# Substitutions in a nanobody against a ribonuclease P protein

The starting design is a nanobody (VHH) modelled against a loop-rich surface of the ribonuclease P protein component from Spirochaeta thermophila. All structures and binding effects here are computed, and none has been tested experimentally.

Target sequence: MKRSLTKKERLARPKDIQRLFLEGRKVRVKGAGLTFIENGRDYCRILFVVPRSIKSKVERNRLKRVARECVRLQKDLLPPGYDLALILFPGDYLYEARMEQFRSLLKAAELVGEMDRIS

Starting nanobody: QVQLQESGGGLVQAGGSLRLSCAVSGITVSNAFMYWYRQAPGKQRELVAIIHPSGRIFYADSAKGRFTISRDNTKNTVYLQMDNLKPEDTAVYYCNAYVSGKNYWGQGTQVTVSS

The two are predicted to dock like this:
Amino acid sequence: MKRSLTKKERLARPKDIQRLFLEGRKVRVKGAGLTFIENGRDYCRILFVVPRSIKSKVERNRLKRVARECVRLQKDLLPPGYDLALILFPGDYLYEARMEQFRSLLKAAELVGEMDRIS
Amino acid sequence: QVQLQESGGGLVQAGGSLRLSCAVSGITVSNAFMYWYRQAPGKQRELVAIIHPSGRIFYADSAKGRFTISRDNTKNTVYLQMDNLKPEDTAVYYCNAYVSGKNYWGQGTQVTVSS
């Protein structure tokens, strides 16, 4: 099973990004935030956001890579049909903590099914 | 095994109503994201409505005010009540369930609205 983020899964058009931030719902956990809205499609589109306060190009690129990997490796947790913006705030977070931040955001957003009760 | 079976489609005159049903086995509908999609010939499949596990409901702009999604947890069934139907609502309507990283699709039911 391939875990990749394709070109169609990239949220890139300015009007779509504007709609997401103007009309979307926001949830936050320690170290990360998620803005999301239903997109009318049968797949998700994702934007990775880094705070403007982070000026270092190296650190900005690292945070985007970590965010992308957190979503890519856990793509099966995302229900279809959402535009999302994931923002990772700076901090001394290990990779596993970043993975958990994403899962906690999905739970806070009610974007998780309750399959654990069946198994 | 998980099965979704749509029913209730058919031919109806403009202004009429239809109620679609999606009978589900193998998963509990209240634990899943339940979707209605539709696809007209030569067009992209589009979202009509979502009911979330929490019960939160979303409607696409084309459906607002005319269509109602609901579920009956005792019958493990999801419905789409479609009122004031228009010729542009003509499409195959699909039920879809998403839970635990898996998508399950029904076979689709044809809705045809004559002018």
């Amino acid at each position: 099973m391939k875990r990749s983020l394709t070109k169609k899964e990239r949220l890139a058009r300015p009007k779509d990004i504007q709609r997401l931030f103007l009309e979307g719902r926001k949830v936050r956990v320690k170290g990360a935030g998620l803005t999301f809205i239903e997109n009318g499609r049968d797949y998700c589109r994702i934007l990775f956001v880094v705070p403007r306060s982070i000026k270092s190009k190296v650190e900005r690129n690292r945070l985007k890579r970590v965010a992308r990997e957190c979503v890519r490796l856990q793509k099966d947790l995302l229900p279809p049909g959402y535009d999302l913006a994931l923002i990772l705030f700076p901090g001394d977070y290990l990779y596993e903590a970043r993975m958990e931040q994403f899962r906690s955001l999905l739970k806070a957003a009610e974007l998780v099914g309750e399959m654990d009760r069946i198994s | 095994q998980v099965q979704l079976q749509e029913s209730g489609g058919g031919l109806v005159q403009a202004g009429g109503s239809l109620r679609l049903s999606c009978a589900v086995s193998g998963i509990t509908v209240s634990n899943a994201f339940m979707y209605w999609y539709r696809q007209a010939p030569g067009k992209q499949r589009e979202l009509v409505a979502i009911i979330h596990p929490s019960g939160r409901i979303f409607y696409a702009d084309s459906a607002k005010g005319r269509f109602t999604i609901s579920r009956d947890n005792t019958k493990n069934t999801v419905y789409l009540q479609m009122d004031n139907l228009k010729p542009e609502d003509t499409a195959v309507y699909y039920c879809n369930a998403y839970v635990s990283g898996k998508n399950y699709w029904g076979q689709g039911t044809q809705v045809t609205v004559s002018s």

Residues are numbered sequentially along each chain, without an antibody numbering scheme.

In the nanobody's CDR3 loop, Tyr98 lies against target Leu78, Pro79 and Pro80, while Val99 and Ser100 meet target Met115. In CDR1, Phe33 covers target Pro79, Leu111 and Val112, and Tyr35 rests on target Pro80. In CDR2, His52 hydrogen-bonds to target Tyr82, Arg56 sits near target Arg25, and Phe58 touches target Glu38. From the framework, Tyr37 and Arg45 engage target Asp42, and Leu47 meets target Gly40.

Each design is made from, and compared with, the best one so far, called the baseline. All substitutions are in the nanobody.

## Design 1: Asn31Arg and Tyr98Leu

Problem: What happens with arginine at 31 in CDR1 and leucine at 98 in CDR3?

Solution: Predicted affinity decreases sharply. Asn31 only grazes target Gly113 and Glu114, but Tyr98 both packs and hydrogen-bonds to the backbone of target Asp76 and Leu78. The variant cannot be placed reliably. Losing the ring is a plausible cause, though either substitution could contribute.

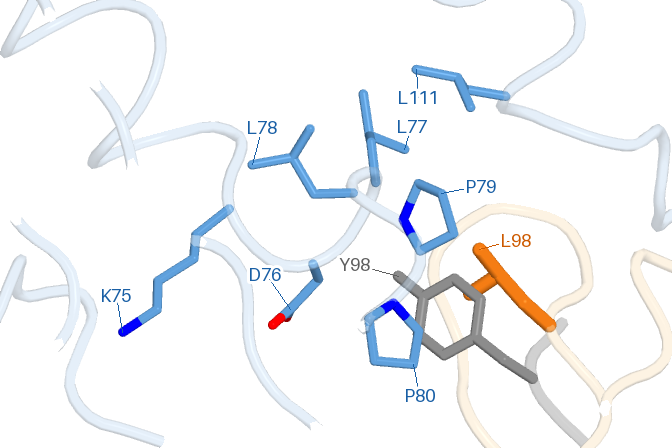
Tyr98Leu beside target Lys75 to Pro80 and Leu111, with the old side chain gray, the new one orange and target residues blue. The close-ups each come from a single predicted structure, whose polar contacts are dashed; the text goes by what most predictions agree on, which may be fewer bonds.

## Design 2: Tyr98Gly and Val99Phe

Problem: How does CDR3 fare with glycine at 98 and phenylalanine at 99?

Solution: This is a far poorer predicted binder, with no dependable pose. Glycine removes the ring lying on the target's prolines and loosens the loop, while phenylalanine adds bulk where Val99 meets target Met115. Their effects cannot be separated.

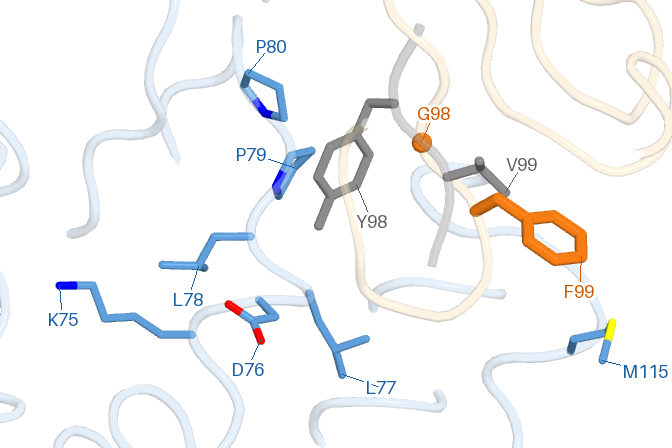
Tyr98Gly and Val99Phe with target Lys75 to Pro80 and Met115.

## Design 3: Tyr98Trp

Problem: What does tryptophan do at position 98?

Solution: Predicted affinity increases, and this design becomes the baseline. Trp98 gives up tyrosine's hydrogen bonds to the target backbone, but keeps the packing on target Leu78, Pro79 and Pro80 and adds Leu77. Its broader ring may cover enough nonpolar surface to repay that loss.

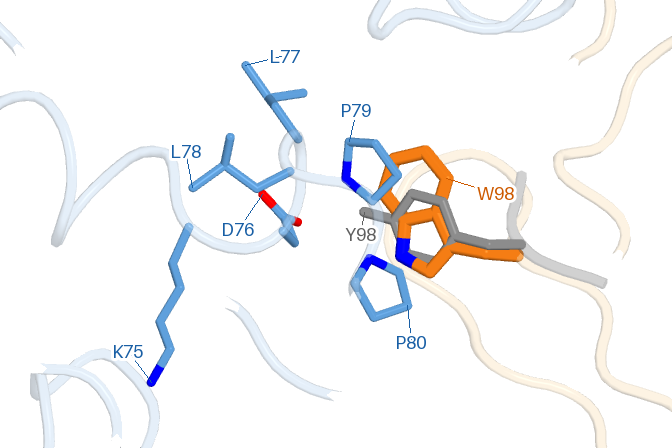
Tyr98Trp against target Lys75 to Pro80.

## Design 4: Tyr35Pro and Ser54Asn

Problem: What follows from proline at 35 in CDR1 and asparagine at 54 in CDR2?

Solution: The pair is inferior by the score. Tyr35 lies on target Pro80 and hydrogen-bonds to its backbone, whereas Pro35 makes no lasting contact. Asn54 hydrogen-bonds to target Glu110, which serine only brushes, and nanobody Asn31 and Val99 gain contacts with target Glu114. These gains apparently fail to offset losing tyrosine.

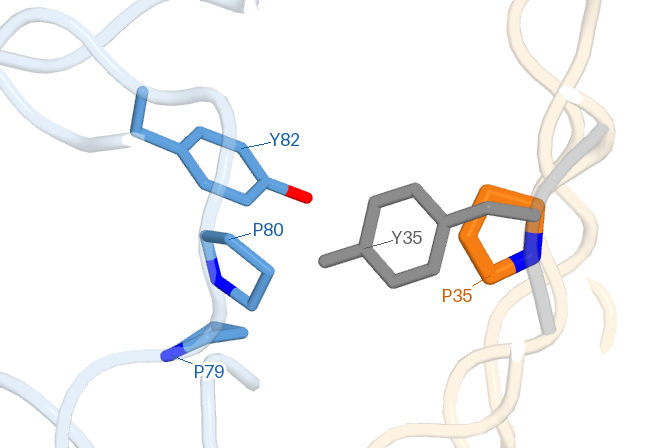
Tyr35Pro near target Pro79, Pro80 and Tyr82.

## Design 5: Tyr35Lys

Problem: How does lysine compare with tyrosine at 35?

Solution: It gives a poorer predicted binder. Lys35 still hydrogen-bonds to the backbone of target Pro80, but its flexible chain does not reproduce the ring's packing. The salt bridge from nanobody Arg45 to target Asp42 also disappears. A hydrogen bond alone seems insufficient here.

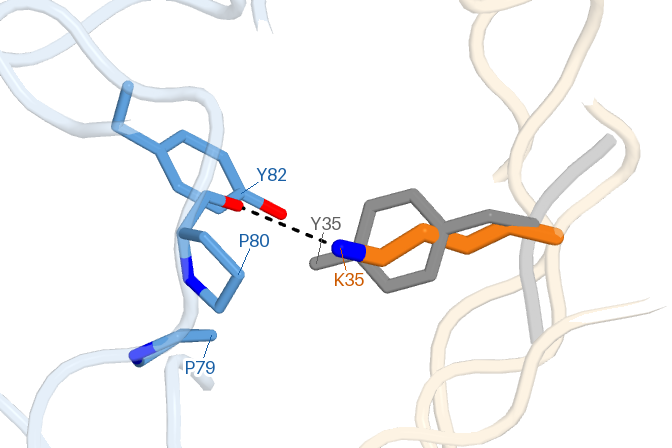
Tyr35Lys near target Pro79, Pro80 and Tyr82.

## Design 6: Arg56Gln and Gly101Glu

Problem: What is the effect of glutamine at 56 in CDR2 with glutamate at 101 in CDR3?

Solution: Predicted affinity decreases greatly, and the pose becomes uncertain. In the baseline, Arg56 lies against target Arg25 despite their like charges and forms a salt bridge with target Glu38. Gly101 makes a backbone hydrogen bond with target Asp76. Glutamine cannot form the bridge, and glutamate brings negative charge toward an aspartate, so both may hurt.

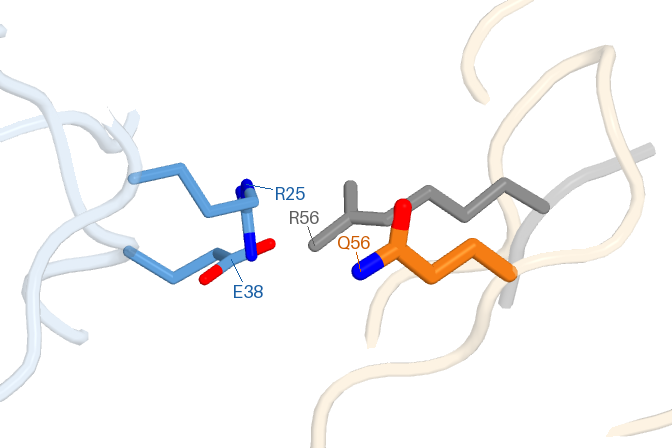
Arg56Gln with target Arg25 and Glu38.

## Design 7: Val99Ile

Problem: What does one extra carbon do at position 99?

Solution: Predicted affinity is essentially unchanged, and the baseline keeps valine. Val99 rests on target Met115, while Ile99 has no consistent partner. That contact seems to count for little in this baseline.

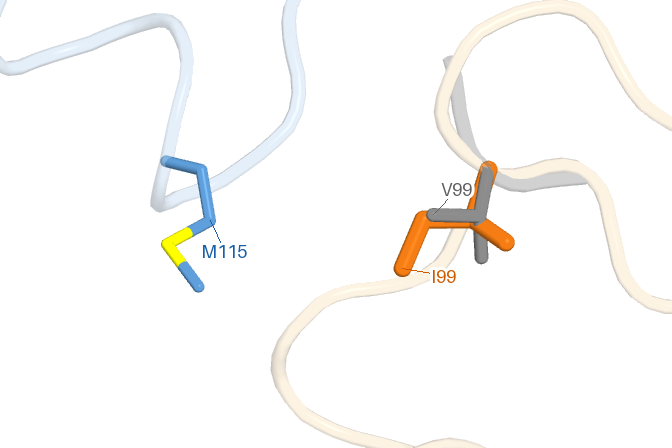
Val99Ile beside target Met115.

## Design 8: Arg56Thr and Ser100Ala

Problem: How do threonine at 56 and alanine at 100 perform together?

Solution: The design is a poorer predicted binder. Short, neutral Thr56 loses arginine's contacts with target Arg25 and Glu38. Ala100 packs against target Met115, where serine only skims that residue and Asp76. The lost salt bridge may outweigh this added packing, though neither substitution is tested alone.

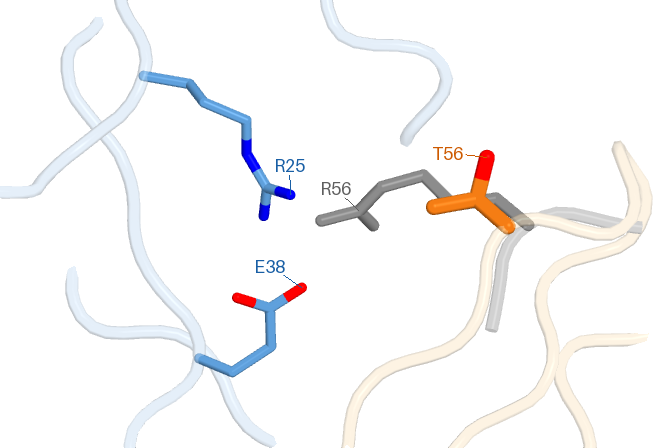
Arg56Thr with target Arg25 and Glu38.

## Design 9: Asn31Asp

Problem: What happens when the amide at 31 becomes an acid?

Solution: The design is about level by the score, so asparagine stays. Both similarly shaped side chains lie against target Glu114, and the added negative charge carries no evident cost in this pose.

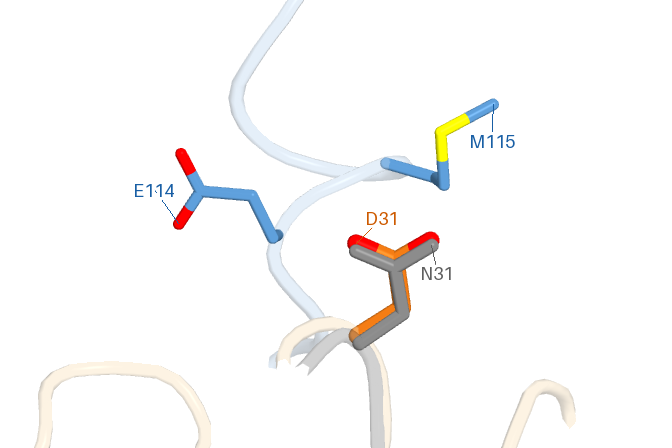
Asn31Asp beside target Glu114 and Met115.

## Design 10: His52Leu and Ser100Leu

Problem: What comes of placing leucine at both 52 and 100?

Solution: Predicted affinity decreases steeply, and no convincing pose emerges. Leucine cannot reproduce the hydrogen bond from His52 to target Tyr82. At 100, it may crowd a spot where serine lightly touches target Asp76 and Met115. Either could be responsible.

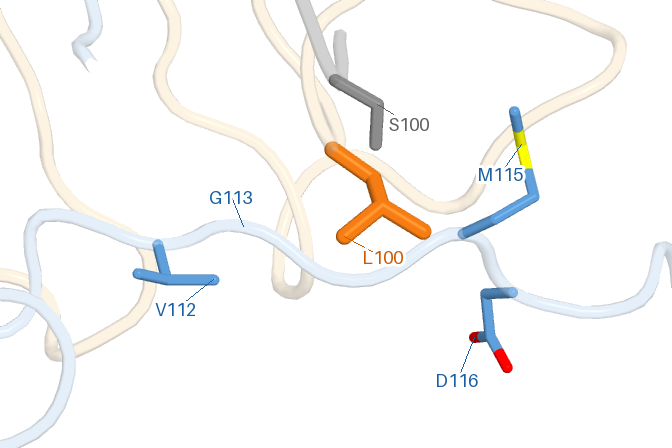
Ser100Leu among target Val112, Gly113, Met115 and Asp116.

## Design 11: Tyr35Gly and Arg56Tyr

Problem: How does the nanobody respond to glycine at 35 and tyrosine at 56?

Solution: It is far inferior by the score and has no reliable placement. Glycine offers neither the ring nor the hydroxyl that meet target Pro80, and neutral Tyr56 cannot form a salt bridge with target Glu38. Two supports probably go at once.

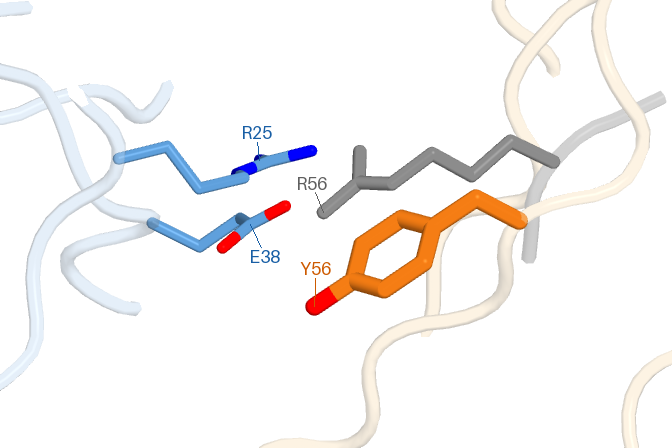
Arg56Tyr with target Arg25 and Glu38.

## Design 12: Tyr35Phe

Problem: What is the result of exchanging tyrosine for phenylalanine at 35?

Solution: Predicted affinity decreases. Phe35 still lies on target Pro80 but lacks the hydroxyl that bonds to its backbone. Lysine keeps only the bond and phenylalanine only the packing, which suggests that this position benefits from both.

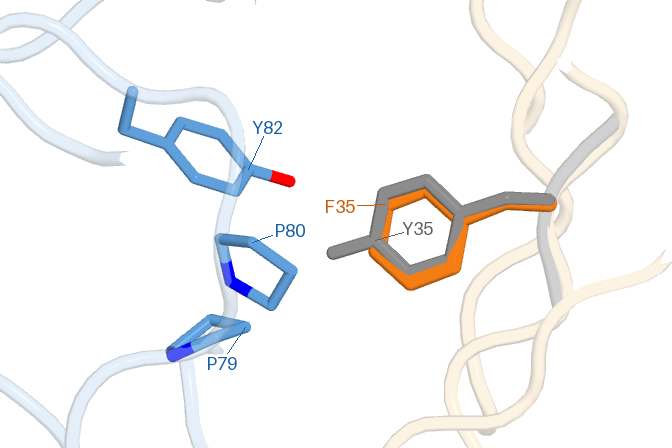
Tyr35Phe near target Pro79, Pro80 and Tyr82.

## Design 13: Phe33Leu and Trp98His

Problem: What do two smaller residues, leucine at 33 and histidine at 98, do?

Solution: They make a better predicted binder, and both enter the baseline. Leu33 keeps phenylalanine's contacts with target Leu111 and Val112 but leaves Pro79. His98 covers less than tryptophan, retaining target Pro79 and Pro80, and adds a hydrogen bond to the backbone of target Leu77.

Elsewhere, nanobody Ile27 gains packing with target Met115, Thr28 a hydrogen bond to target Asp116, and Asn31 a backbone hydrogen bond with target Glu114. Smaller side chains may let CDR1 settle against the target's C-terminal tail, but the credit belongs to the pair.

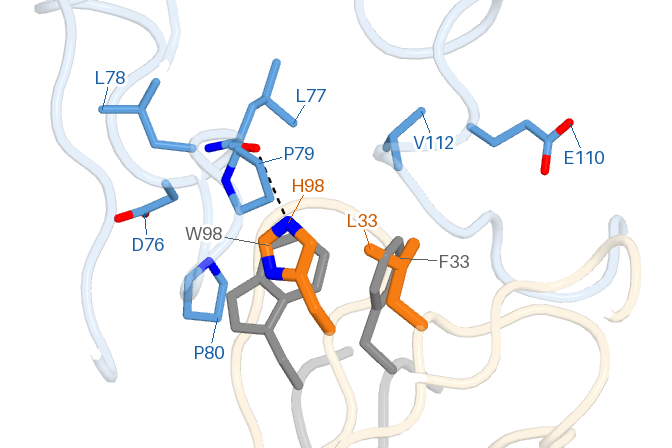
Trp98His and Phe33Leu with target Asp76 to Pro80, Glu110 and Val112.

## Design 14: Phe58His

Problem: How does histidine compare with phenylalanine at 58 in CDR2?

Solution: It is far inferior by the score. Both rings rest against target Glu38, so the contacts do not explain the drop. The larger, less polar phenyl ring may fit this spot better.

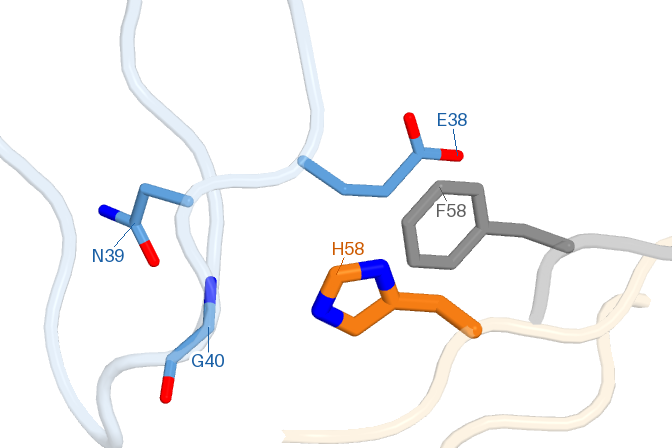
Phe58His beside target Glu38, Asn39 and Gly40.

## Design 15: Asn31Asp and His98Trp

Problem: With Leu33 in place, what do aspartate at 31 and tryptophan at 98 do?

Solution: Predicted affinity decreases. Asp31 keeps the backbone bond with target Glu114 but loses asparagine's hydrogen bond to target Asp116, possibly through charge repulsion. Trp98 spreads over target Asp76 to Pro80 without histidine's bond to Leu77.

Nanobody Thr28 and Tyr37 also lose their hydrogen bonds to target Asp116 and Arg41, respectively, and Leu33 leaves target Leu111. Residues that were neutral or helpful earlier can be unfavorable together in a new setting.

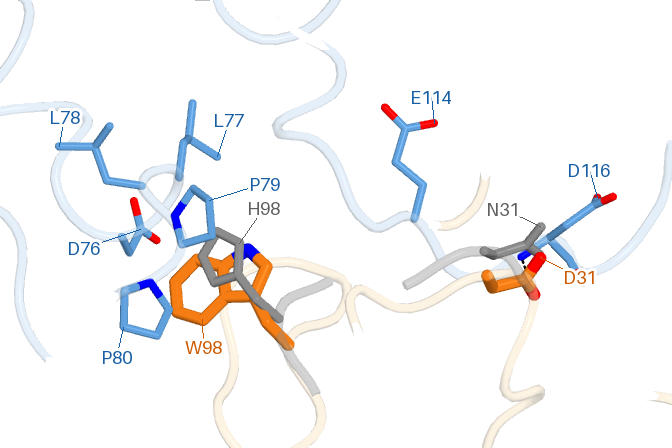
His98Trp and Asn31Asp with target Asp76 to Pro80, Glu114 and Asp116.

## Design 16: His52Lys and Val99Ile

Problem: What happens when lysine at 52 accompanies isoleucine at 99?

Solution: The design is superior by the score and becomes the baseline. The contacts do not show why. Lys52 loses histidine's hydrogen bond to target Tyr82 and sits near the like charge of target Arg25. Ile99 touches target Gly113, Glu114 and Met115, just as valine does. The bond from nanobody Thr28 to target Asp116 and the bridge from Arg56 to target Glu38 both disappear. Val99Ile alone was neutral in a different baseline, so neither substitution can claim the gain.

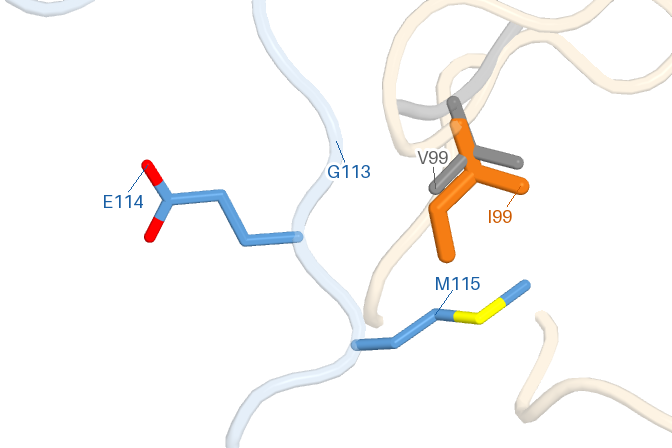
Val99Ile against target Gly113, Glu114 and Met115.

## Design 17: His98Phe

Problem: How does a phenyl ring perform at 98?

Solution: The result is a much poorer predicted binder whose pose is unresolved. His98 lies on target Pro79 and Pro80 and bonds to the backbone of Leu77, a bond phenylalanine's side chain cannot make. Tryptophan once did well without that bond, so ring polarity, shape and surroundings may all matter.

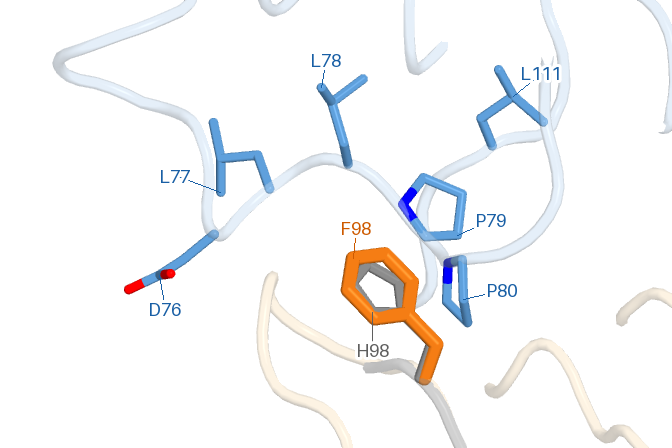
His98Phe, laid onto the earlier design's pose, with target Asp76 to Pro80 and Leu111.

## Design 18: Ile50Phe and Arg56Pro

Problem: How does CDR2 fare with phenylalanine at 50 and proline at 56?

Solution: Predicted affinity decreases sharply, leaving no trustworthy pose. In the baseline, Ile50 rests on target Tyr82, and Arg56 now forms its salt bridge with target Glu110. Phenylalanine may crowd the first contact, while proline removes the charge and may distort the loop.

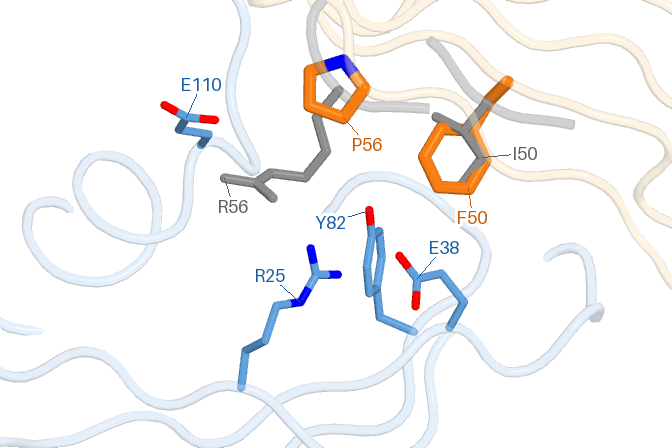
Ile50Phe and Arg56Pro with target Arg25, Glu38, Tyr82 and Glu110.

## The final design

Design 16 is the best overall, carrying Phe33Leu, His52Lys, Tyr98His and Val99Ile relative to the start. It is a far better predicted binder than the starting nanobody, and its interface is modelled with confidence.

Final nanobody: QVQLQESGGGLVQAGGSLRLSCAVSGITVSNALMYWYRQAPGKQRELVAIIKPSGRIFYADSAKGRFTISRDNTKNTVYLQMDNLKPEDTAVYYCNAHISGKNYWGQGTQVTVSS

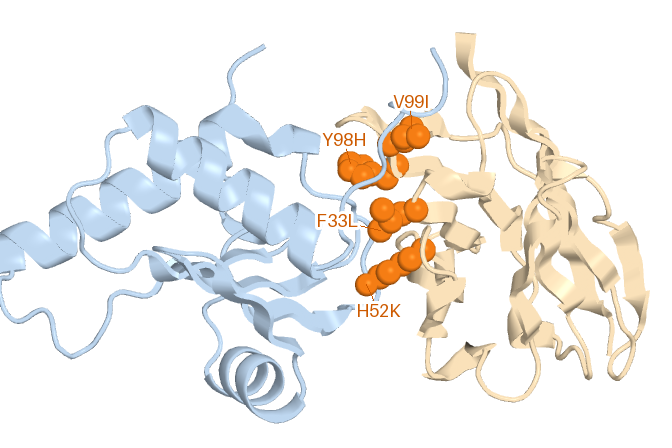
The whole final complex, with the target pale blue, the nanobody pale orange and the side chains that differ from the start as orange spheres.

## What this target wants from a binder

The predictions favor a nanobody centered on target Pro79 and Pro80. At nanobody position 35, they prefer tyrosine, which combines ring packing with a hydrogen bond to the target backbone. At 98, they favor a ring bearing a polar group, with histidine doing best alongside Leu33, which covers target Pro79, Leu111 and Val112 in the final model.

Around this center, the favored design uses Asn31 and Ser100 for backbone hydrogen bonds to the target's tail, and a branched nonpolar residue at 99 to pack there. In CDR2, it keeps Ile50 on target Tyr82, Phe58 on target Glu38, and a long, positive Arg56 that reaches a target glutamate. Lys52 is favored together with Ile99, for unclear reasons. Framework Tyr37, Arg45 and Leu47 meet target Gly40 to Asp42, though no alternatives are tested there.

The predictions argue against replacing Tyr35, against histidine at 58 and against phenylalanine at 98. Losing Arg56, or putting leucine or glycine at 98, also looks unfavorable, although that evidence comes only from paired substitutions.